# Fitting a nanobody to a bacterial BRCT domain

The surface we are looking at belongs to a BRCT domain-containing protein from bacteria. The nanobody covers an exposed loop, the strands beside it and the end of a helix, a patch that mixes hydrophobic side chains, charges and accessible backbone. None of these binders has been made or tested: the structures are computed and the binding effects are predictions.

The target sequence: MNPELSSQGSSIKRIGNPAGKLLGEVIVFTGALNLTRNEAANLAADLGCSVDQNVTKKTTILVVGSQDSHKLAGNEKSSKHRKAEQLIASGQNIKIIYEHDFQELVSTL

The starting nanobody: QVQLVESGGGLVRPGGSLRLSCAASGSISSMNALGWYRQAPGKQRELVARINRKGRTYYADSVKGRFTISRDNAKNAVYLQMNSLKPEDTAVYYCNAFDVRSLGYDYWGQGTQVTVSS

A model of the two together, with the target as the first chain:
Amino acid sequence: MNPELSSQGSSIKRIGNPAGKLLGEVIVFTGALNLTRNEAANLAADLGCSVDQNVTKKTTILVVGSQDSHKLAGNEKSSKHRKAEQLIASGQNIKIIYEHDFQELVSTL
Amino acid sequence: QVQLVESGGGLVRPGGSLRLSCAASGSISSMNALGWYRQAPGKQRELVARINRKGRTYYADSVKGRFTISRDNAKNAVYLQMNSLKPEDTAVYYCNAFDVRSLGYDYWGQGTQVTVSS
């Protein structure tokens, strides 16, 4: 049975693949993605993740849309990206990656 | 780059126990996944157990209840306690580490032989 979205636009609960390399990680997507949010959430669940809409104290991975990644060096960062950087500076273990890195991980499924 | 070295393999009779250790040359605390795989002759390598950064674990059905994975971040080590060993557990056991920033590459040890035989 495919898990279904239980709340619209805030928290996406998925029963992730328990054998996934990212089991237990909490992932947030931000910026302009080539993937739709539903596609990205489904792929993240295959990797073992839960998916949140917002960066919180639970967040462990942030995926930034691959467009203009080199232009994000202090300019035009999304609010989620800036929040993640603030949390990292205060000691939270968030790993920031770009959409193309995420797509590479998915290709190994 | 992180190097992984397994130890603790050997010959044991059915029903016996072994503890495998994996020593890492660098920090493992941030690795998204640490695990043990095994490969018997002529077979594909298979996942045995995995542990994430927060200690959540996964076990293959064939080893559940008999094997326990653990980690010690301070010692940069990963362990596999193997109890109630069966001849079908005979394989080379490999330590594995994965970091989401590795662009799809896993780190692998060279393996340690486990032989379960009467």
């Amino acid at each position: 049975m495919n898990p279904e979205l239980s709340s619209q636009g805030s928290s996406i609960k998925r029963i992730g693949n328990p054998a996934g390399k990212l089991l237990g990680e909490v992932i947030v997507f931000t910026g302009a993605l080539n993937l739709t949010r539903n596609e990205a959430a489904n792929l993240a669940a295959d990797l073992g993740c839960s998916v949140d809409q917002n960066v919180t104290k639970k967040t462990t991975i942030l995926v930034v849309g691959s467009q203009d990644s080199h232009k994000l060096a202090g300019n035009e960062k999304s609010s989620k990206h800036r929040k993640a950087e603030q949390l990292i500076a205060s000691g939270q273990n968030i790993k920031i990656i770009y959409e193309h890195d995420f797509q590479e991980l998915v290709s190994t499924l | 780059q992180v190097q992984l070295v397994e130890s603790g393999g050997g010959l044991v009779r059915p029903g016996g126990s072994l503890r495998l250790s994996c020593a890492a040359s660098g920090s493992i605390s941030s690795m998204n996944a640490l695990g043990w795989y095994r490969q018997a002759p002529g077979k594909q390598r298979e996942l045995v157990a995995r542990i994430n950064r927060k200690g959540r674990t996964y076990y293959a059905d064939s080893v559940k209840g008999r094997f326990t994975i653990s980690r010690d971040n301070a010692k940069n080590a990963v362990y596999l306690q193997m109890n109630s060993l069966k001849p079908e557990d005979t394989a080379v056991y490999y330590c594995n580490a994965f970091d989401v920033r590795s662009l799809g590459y896993d780190y692998w040890g060279q393996g340690t032989q486990v032989t379960v035989s009467s």

Numbering runs sequentially along each chain, without an antibody scheme, and all mutations are in the binder. At the start, CDR2 lies along the target's P18–E25 loop, CDR1 reaches target E25 and K95, and CDR3 covers target K21, L22 and L105. Each candidate is built on the running best and compared with it.

## Candidate 1

With R50->K + R56->S + Y58->F + L103->Y, the predicted effect is strongly negative. No reliable pose emerges. In CDR2, R50 had hydrogen-bonded to the backbone of target A19 and G20, R56 lay against target L23, and Y58 covered target P18 and A19. In CDR3, L103 met target D101. Disturbing so much of the loop's covering may be the problem.

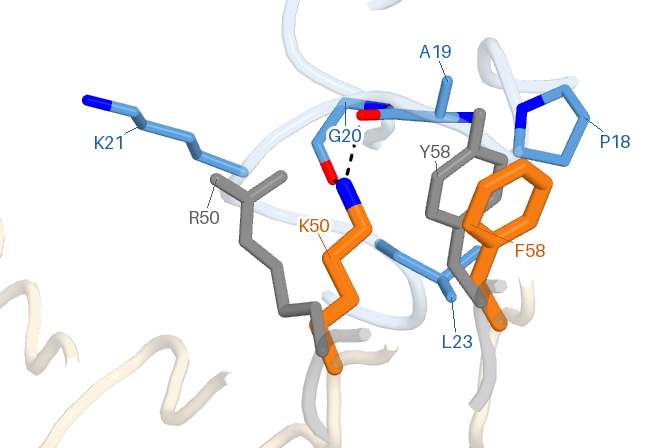
R50->K and Y58->F beside target P18–K21 and L23, with old side chains in gray, new ones in orange and the target in blue. In every panel, a dashed line is a polar contact in that particular model; the text goes by what most predictions agree on, which may be fewer bonds.

## Candidate 2

R56->E + D106->S underperforms in silico. The model cannot place it with confidence. It puts an acid where the binder met hydrophobic target L23 and removes CDR3's salt bridge to target K21. Either could be costly.

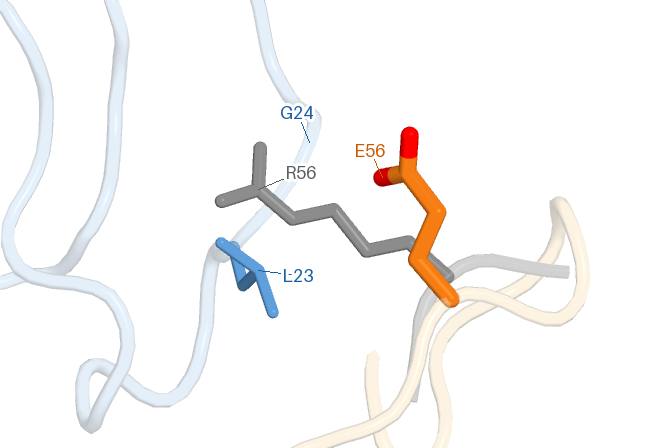
R56->E near target L23 and G24.

## Candidate 3

A33->S + R50->I + R56->I + Y105->M is predicted to bind better and becomes the running best. In CDR1, alanine only grazed target K21; serine packs against it and hydrogen-bonds to its backbone. I50 gives up arginine's backbone bonds, while I56 keeps the contact with target L23, now leucine against isoleucine. Binder position 105 makes no lasting contact before or after, and F98 newly reaches target L109. The serine's bond is a plausible contributor, though nothing isolates it.

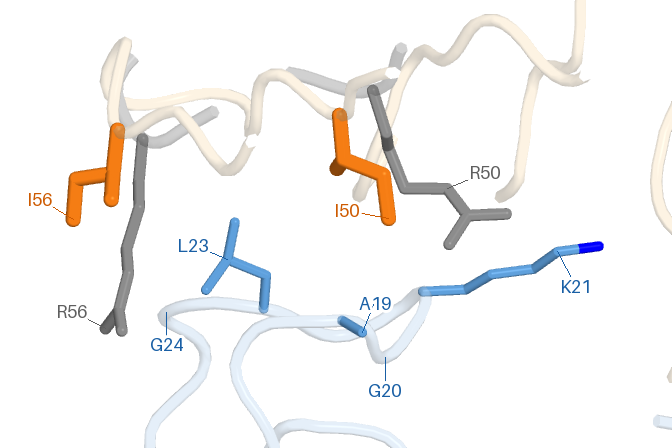
R50->I and R56->I beside target A19–K21, L23 and G24.

## Candidate 4

By the model, S33->T + D106->R is much less likely to bind. Its pose is uncertain. Threonine adds a methyl group where serine meets the target backbone, and arginine replaces the acid paired with target K21, so I suspect charge repulsion plays a part.

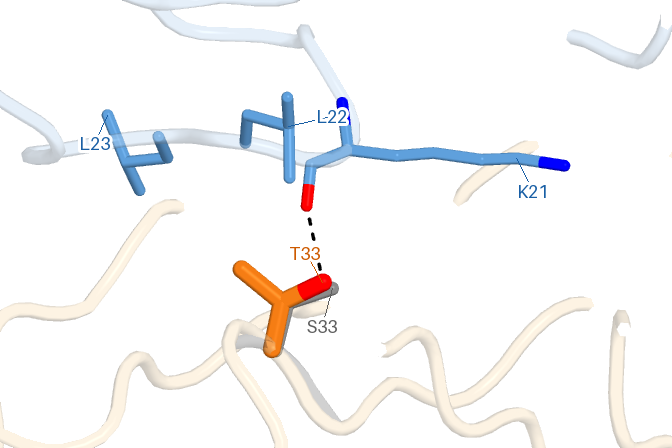
S33->T beside target K21, L22 and L23.

## Candidate 5

R53->Y + N96->W + R101->Q + G104->Y is inferior by the score. In CDR2, the salt bridge from R53 to target E25 becomes a hydrogen bond and packing. In CDR3, W96 presses more closely on target K21, Q101 stays against target K95, and Y104 trades a backbone bond to target T108 for contact with target D101, E104 and L105. Meanwhile, S33 stops packing against target K21 and F98 loses target L109. The added bulk may displace useful contacts.

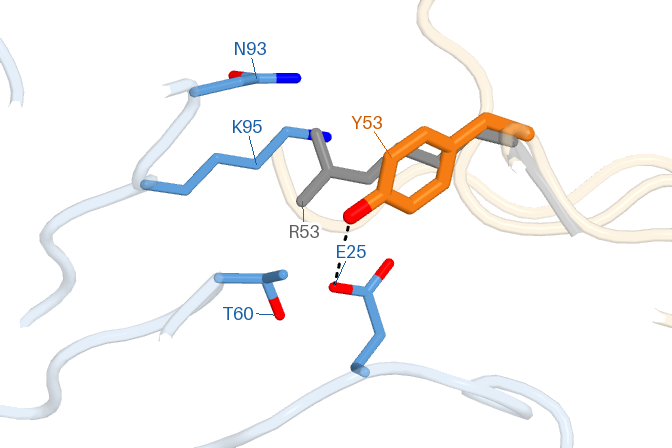
R53->Y among target E25, T60, N93 and K95.

## Candidate 6

N52->S + R101->T outperforms the running best in silico, and we carry both mutations forward. In CDR2, position 52 exchanges a hydrogen bond to the backbone of target L23 for packing against that residue. Position 101 still meets target K95, but without a positive charge. Reduced repulsion might help, although the contacts do not settle it.

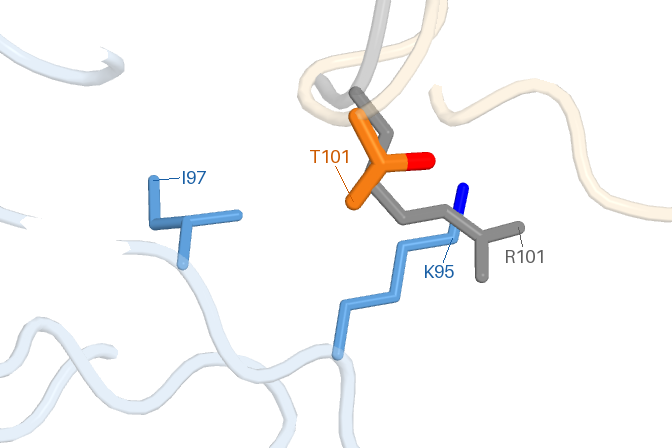
R101->T near target K95 and I97.

## Candidate 7

The predicted effect of S33->D + Y58->L + F98->D + M105->L is strongly negative. We have no trustworthy pose. F98 had nestled among target K21, L22, L105 and L109, a largely hydrophobic setting that should suit aspartate poorly. The serine bonded to the target backbone and the ring over target P18 and A19 also go, while binder position 105 had no stable contact to lose.

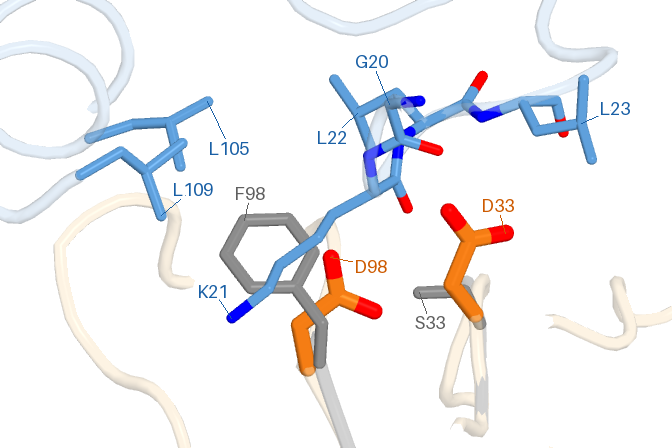
F98->D and S33->D, overlaid on the earlier design's pose, with target G20–L23, L105 and L109.

## Candidate 8

N32->W + V100->L is superior by the score and takes over as the running best. In CDR1, tryptophan gives up asparagine's hydrogen bonds to target E25 and K95 and its contact with target L22, and packs against target E25, I61 and K95. In CDR3, position 100 shifts from target L22, K95 and I97 to target I61 and L105.

Binder S30 and R53 lose hydrogen bonds to target K95 and T60, respectively, and R53 no longer sits near the like charge of target K95. Both new side chains reach target I61, suggesting that hydrophobic burial outweighs the lost bonds.

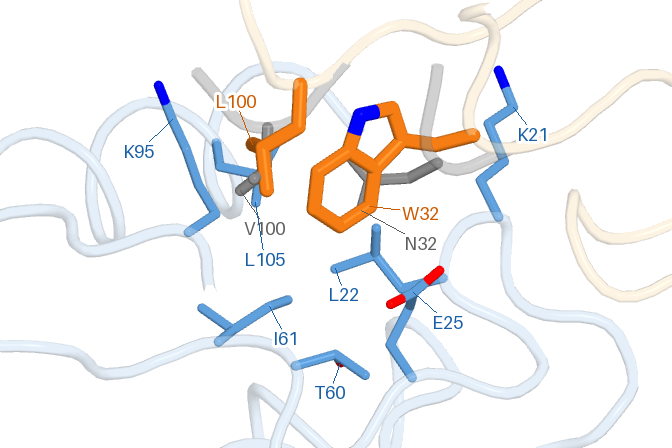
N32->W and V100->L among target K21, L22, E25, T60, I61, K95 and L105.

## Candidate 9

I56->L + Y58->I is predicted to bind far worse. L56 leaves target L23 and only brushes target G24. I58 moves onto target L23, abandoning target P18 and A19. W32 picks up target L22, but that apparently cannot make up for uncovering the start of the loop.

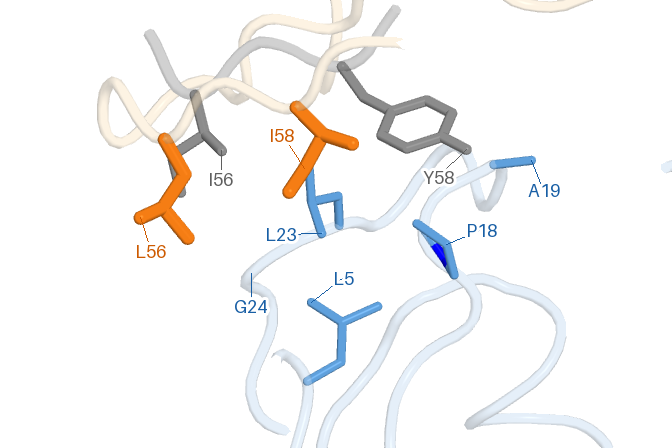
Y58->I and I56->L with target L5, P18, A19, L23 and G24.

## Candidate 10

S52->Y + T57->G + Y58->W + F98->W underperforms badly in silico. No convincing complex forms in the model. Larger rings arrive at target L23, at target P18 and A19, and in F98's hydrophobic niche, so crowding is plausible. Glycine may also loosen CDR2, where T57 only skimmed target L23.

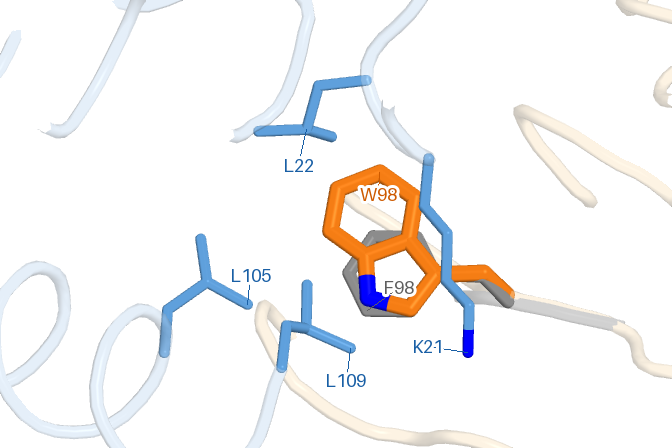
F98->W, overlaid on the earlier design's pose, with target K21, L22, L105 and L109.

## Candidate 11

For S33->D + R53->K + I56->F + Y58->M, the model says binding is far less likely. The placement is unreliable. Lysine retains the charge facing target E25, but aspartate cannot donate a hydrogen bond as serine can, and the side chains covering target L23, P18 and A19 change shape. We cannot separate these effects.

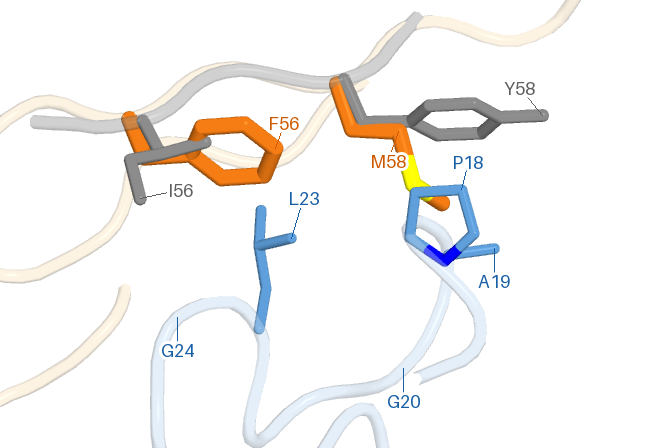
Y58->M and I56->F, overlaid on the earlier design's pose, with target P18–G20, L23 and G24.

## Candidate 12

S52->W + T101->S is markedly inferior by the score. It finds no dependable pose. T101 had little contact with target K95, so suspicion falls on tryptophan, which probably lacks room where serine rested against target L23.

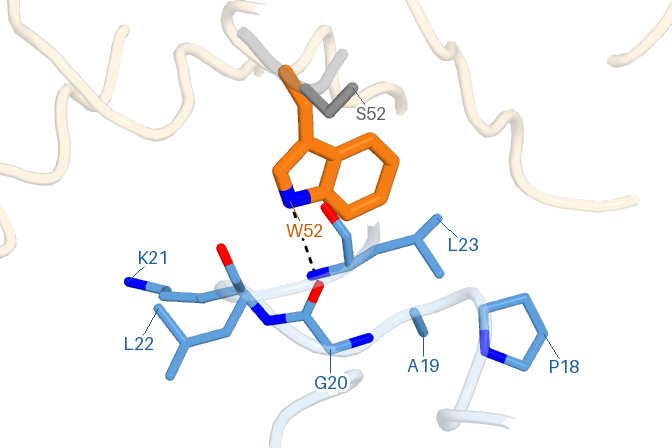
S52->W beside target P18–L23.

## Candidate 13

S33->T + I50->V + K54->P + F98->W has a large negative predicted effect. The pose is again unresolved. Positions 33, 50 and 98 all border target K21, so its surroundings are reshaped together. Proline also cannot supply the hydrogen bond that K54, in CDR2, made to the backbone of target G24.

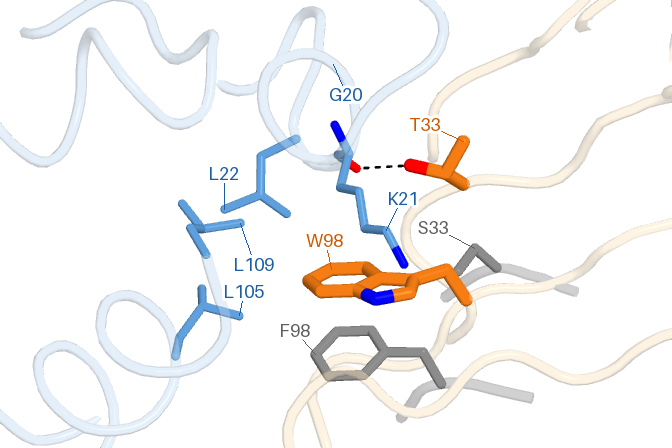
F98->W and S33->T with target G20–L22, L105 and L109.

## Candidate 14

W32->N + S33->T + K54->E + T101->R is predicted to bind worse. N32 loses the tryptophan's packing and only grazes the target loop, E54 drops the bond to target G24, and F98 slips off target L105. R101, like threonine, hardly meets target K95. Notice that T33 keeps the backbone bond to target K21 and adds contact with target L23, so threonine can fit, and the losses elsewhere are the likelier cause.

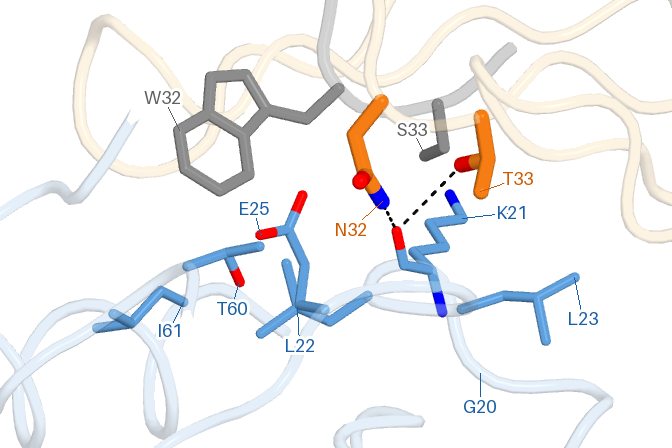
W32->N and S33->T with target G20–L23, E25, T60 and I61.

## Candidate 15

In silico, N96->Y + F98->Q underperforms by a wide margin. The model offers no firm pose. Tyrosine adds bulk where asparagine lightly touched target K21, and glutamine puts a polar amide among the target's leucines, probably a poor substitute for phenylalanine.

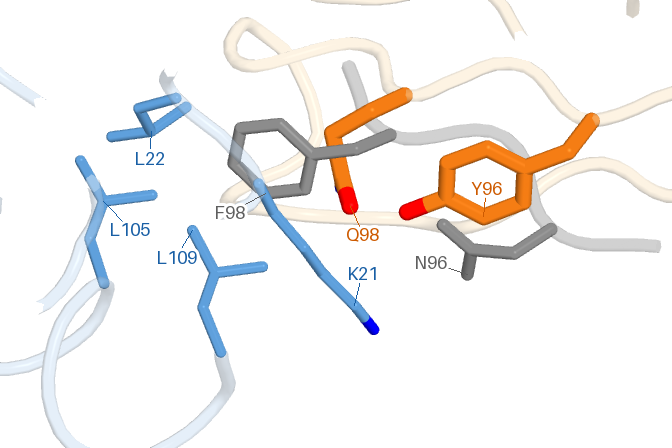
F98->Q and N96->Y with target K21, L22, L105 and L109.

## Candidate 16

With L100->Q + D106->E, the predicted effect is about neutral, and we keep the running best. Q100 leaves target I61 and L105 for target K95, while W32 extends to target L22 and L105, perhaps compensating. E106 preserves the salt bridge to target K21 and packs against it. Both it and F98 lose target L109, with F98 gaining target T108.

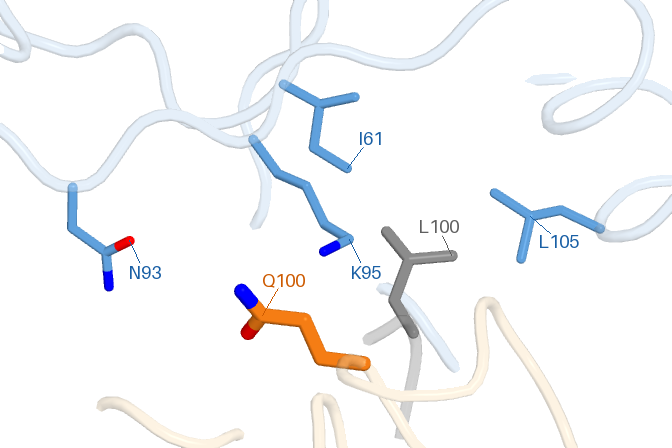
L100->Q with target I61, N93, K95 and L105.

## Candidate 17

W32->N + S33->V is much less likely to bind, by the model. N32 keeps target E25 but loses target I61 and K95. Valine still touches target K21 but has no hydroxyl to bond with its backbone. A new hydrogen bond from binder N96 to target K21 seems insufficient to offset these losses.

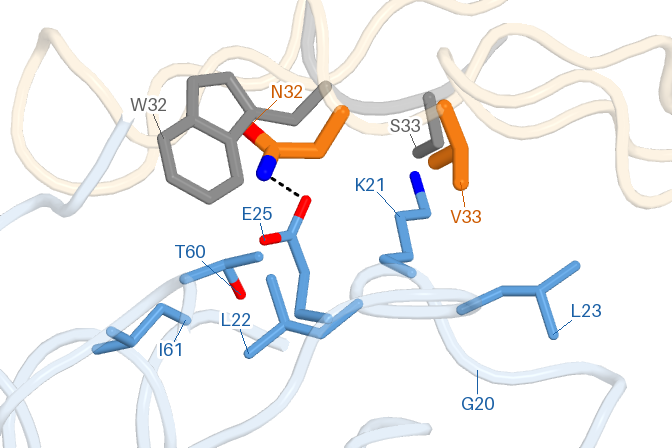
W32->N and S33->V with target G20–L23, E25, T60 and I61.

## Candidate 18

I50->R + S52->Y + K54->T + L100->V is predicted to bind far worse. It cannot be confidently positioned. The mutations alter contacts with target K21, L23, G24, I61 and L105. R50 and V100 were accommodated in the starting design, which makes crowding by Y52 a reasonable suspect, though the change at 54 may matter too.

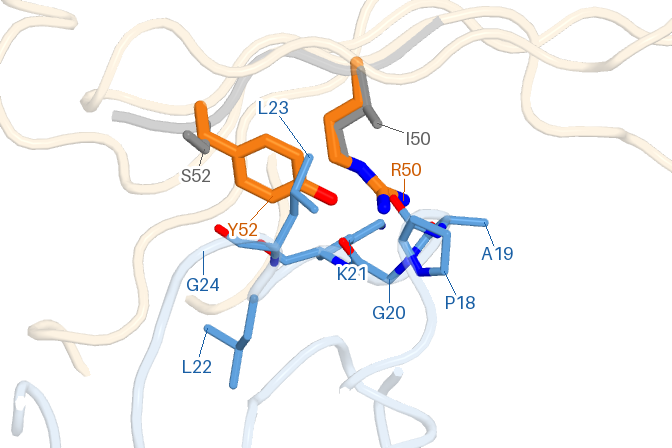
I50->R and S52->Y, overlaid on the earlier design's pose, with target P18–G24.

## What the target asks of a binder

The best design overall is candidate 8, which also carries the mutations of candidates 3 and 6. It is predicted to bind far better than the start, with a confidently modelled interface.

Its sequence: QVQLVESGGGLVRPGGSLRLSCAASGSISSMWSLGWYRQAPGKQRELVAIISRKGITYYADSVKGRFTISRDNAKNAVYLQMNSLKPEDTAVYYCNAFDLTSLGMDYWGQGTQVTVSS

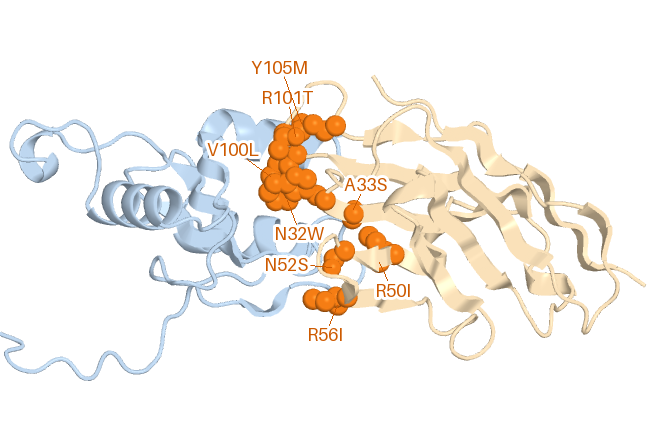
The whole final complex, with the target in pale blue, the binder in pale orange and side chains that differ from the start as orange spheres.

Most mutations came in groups, so these preferences are inferences. The predictions favor a hydrophobic core, with binder F98 against target L22, L105 and L109, and W32 on target I61 and the flanks of E25 and K95. L100 adds to this, although glutamine is tolerated there alongside E106.

Along the target loop, they favor a small hydroxyl-bearing residue at binder position 33 for the backbone of target K21, and a small side chain at 52. Binder I50 rests on target K21, I56 on target L23, and Y58 on target P18 and A19, with framework L47 also touching A19. For polar partners, they favor an acid at binder 106 facing target K21, R53 facing target E25, and K54 bonding to the backbone of target G24.

They argue against large rings at binder position 52, losing the hydroxyl at 33 or the acid at 106, and returning W32 to asparagine. Every candidate that replaces Y58 or F98 is predicted to bind far worse, even when the replacement is another aromatic.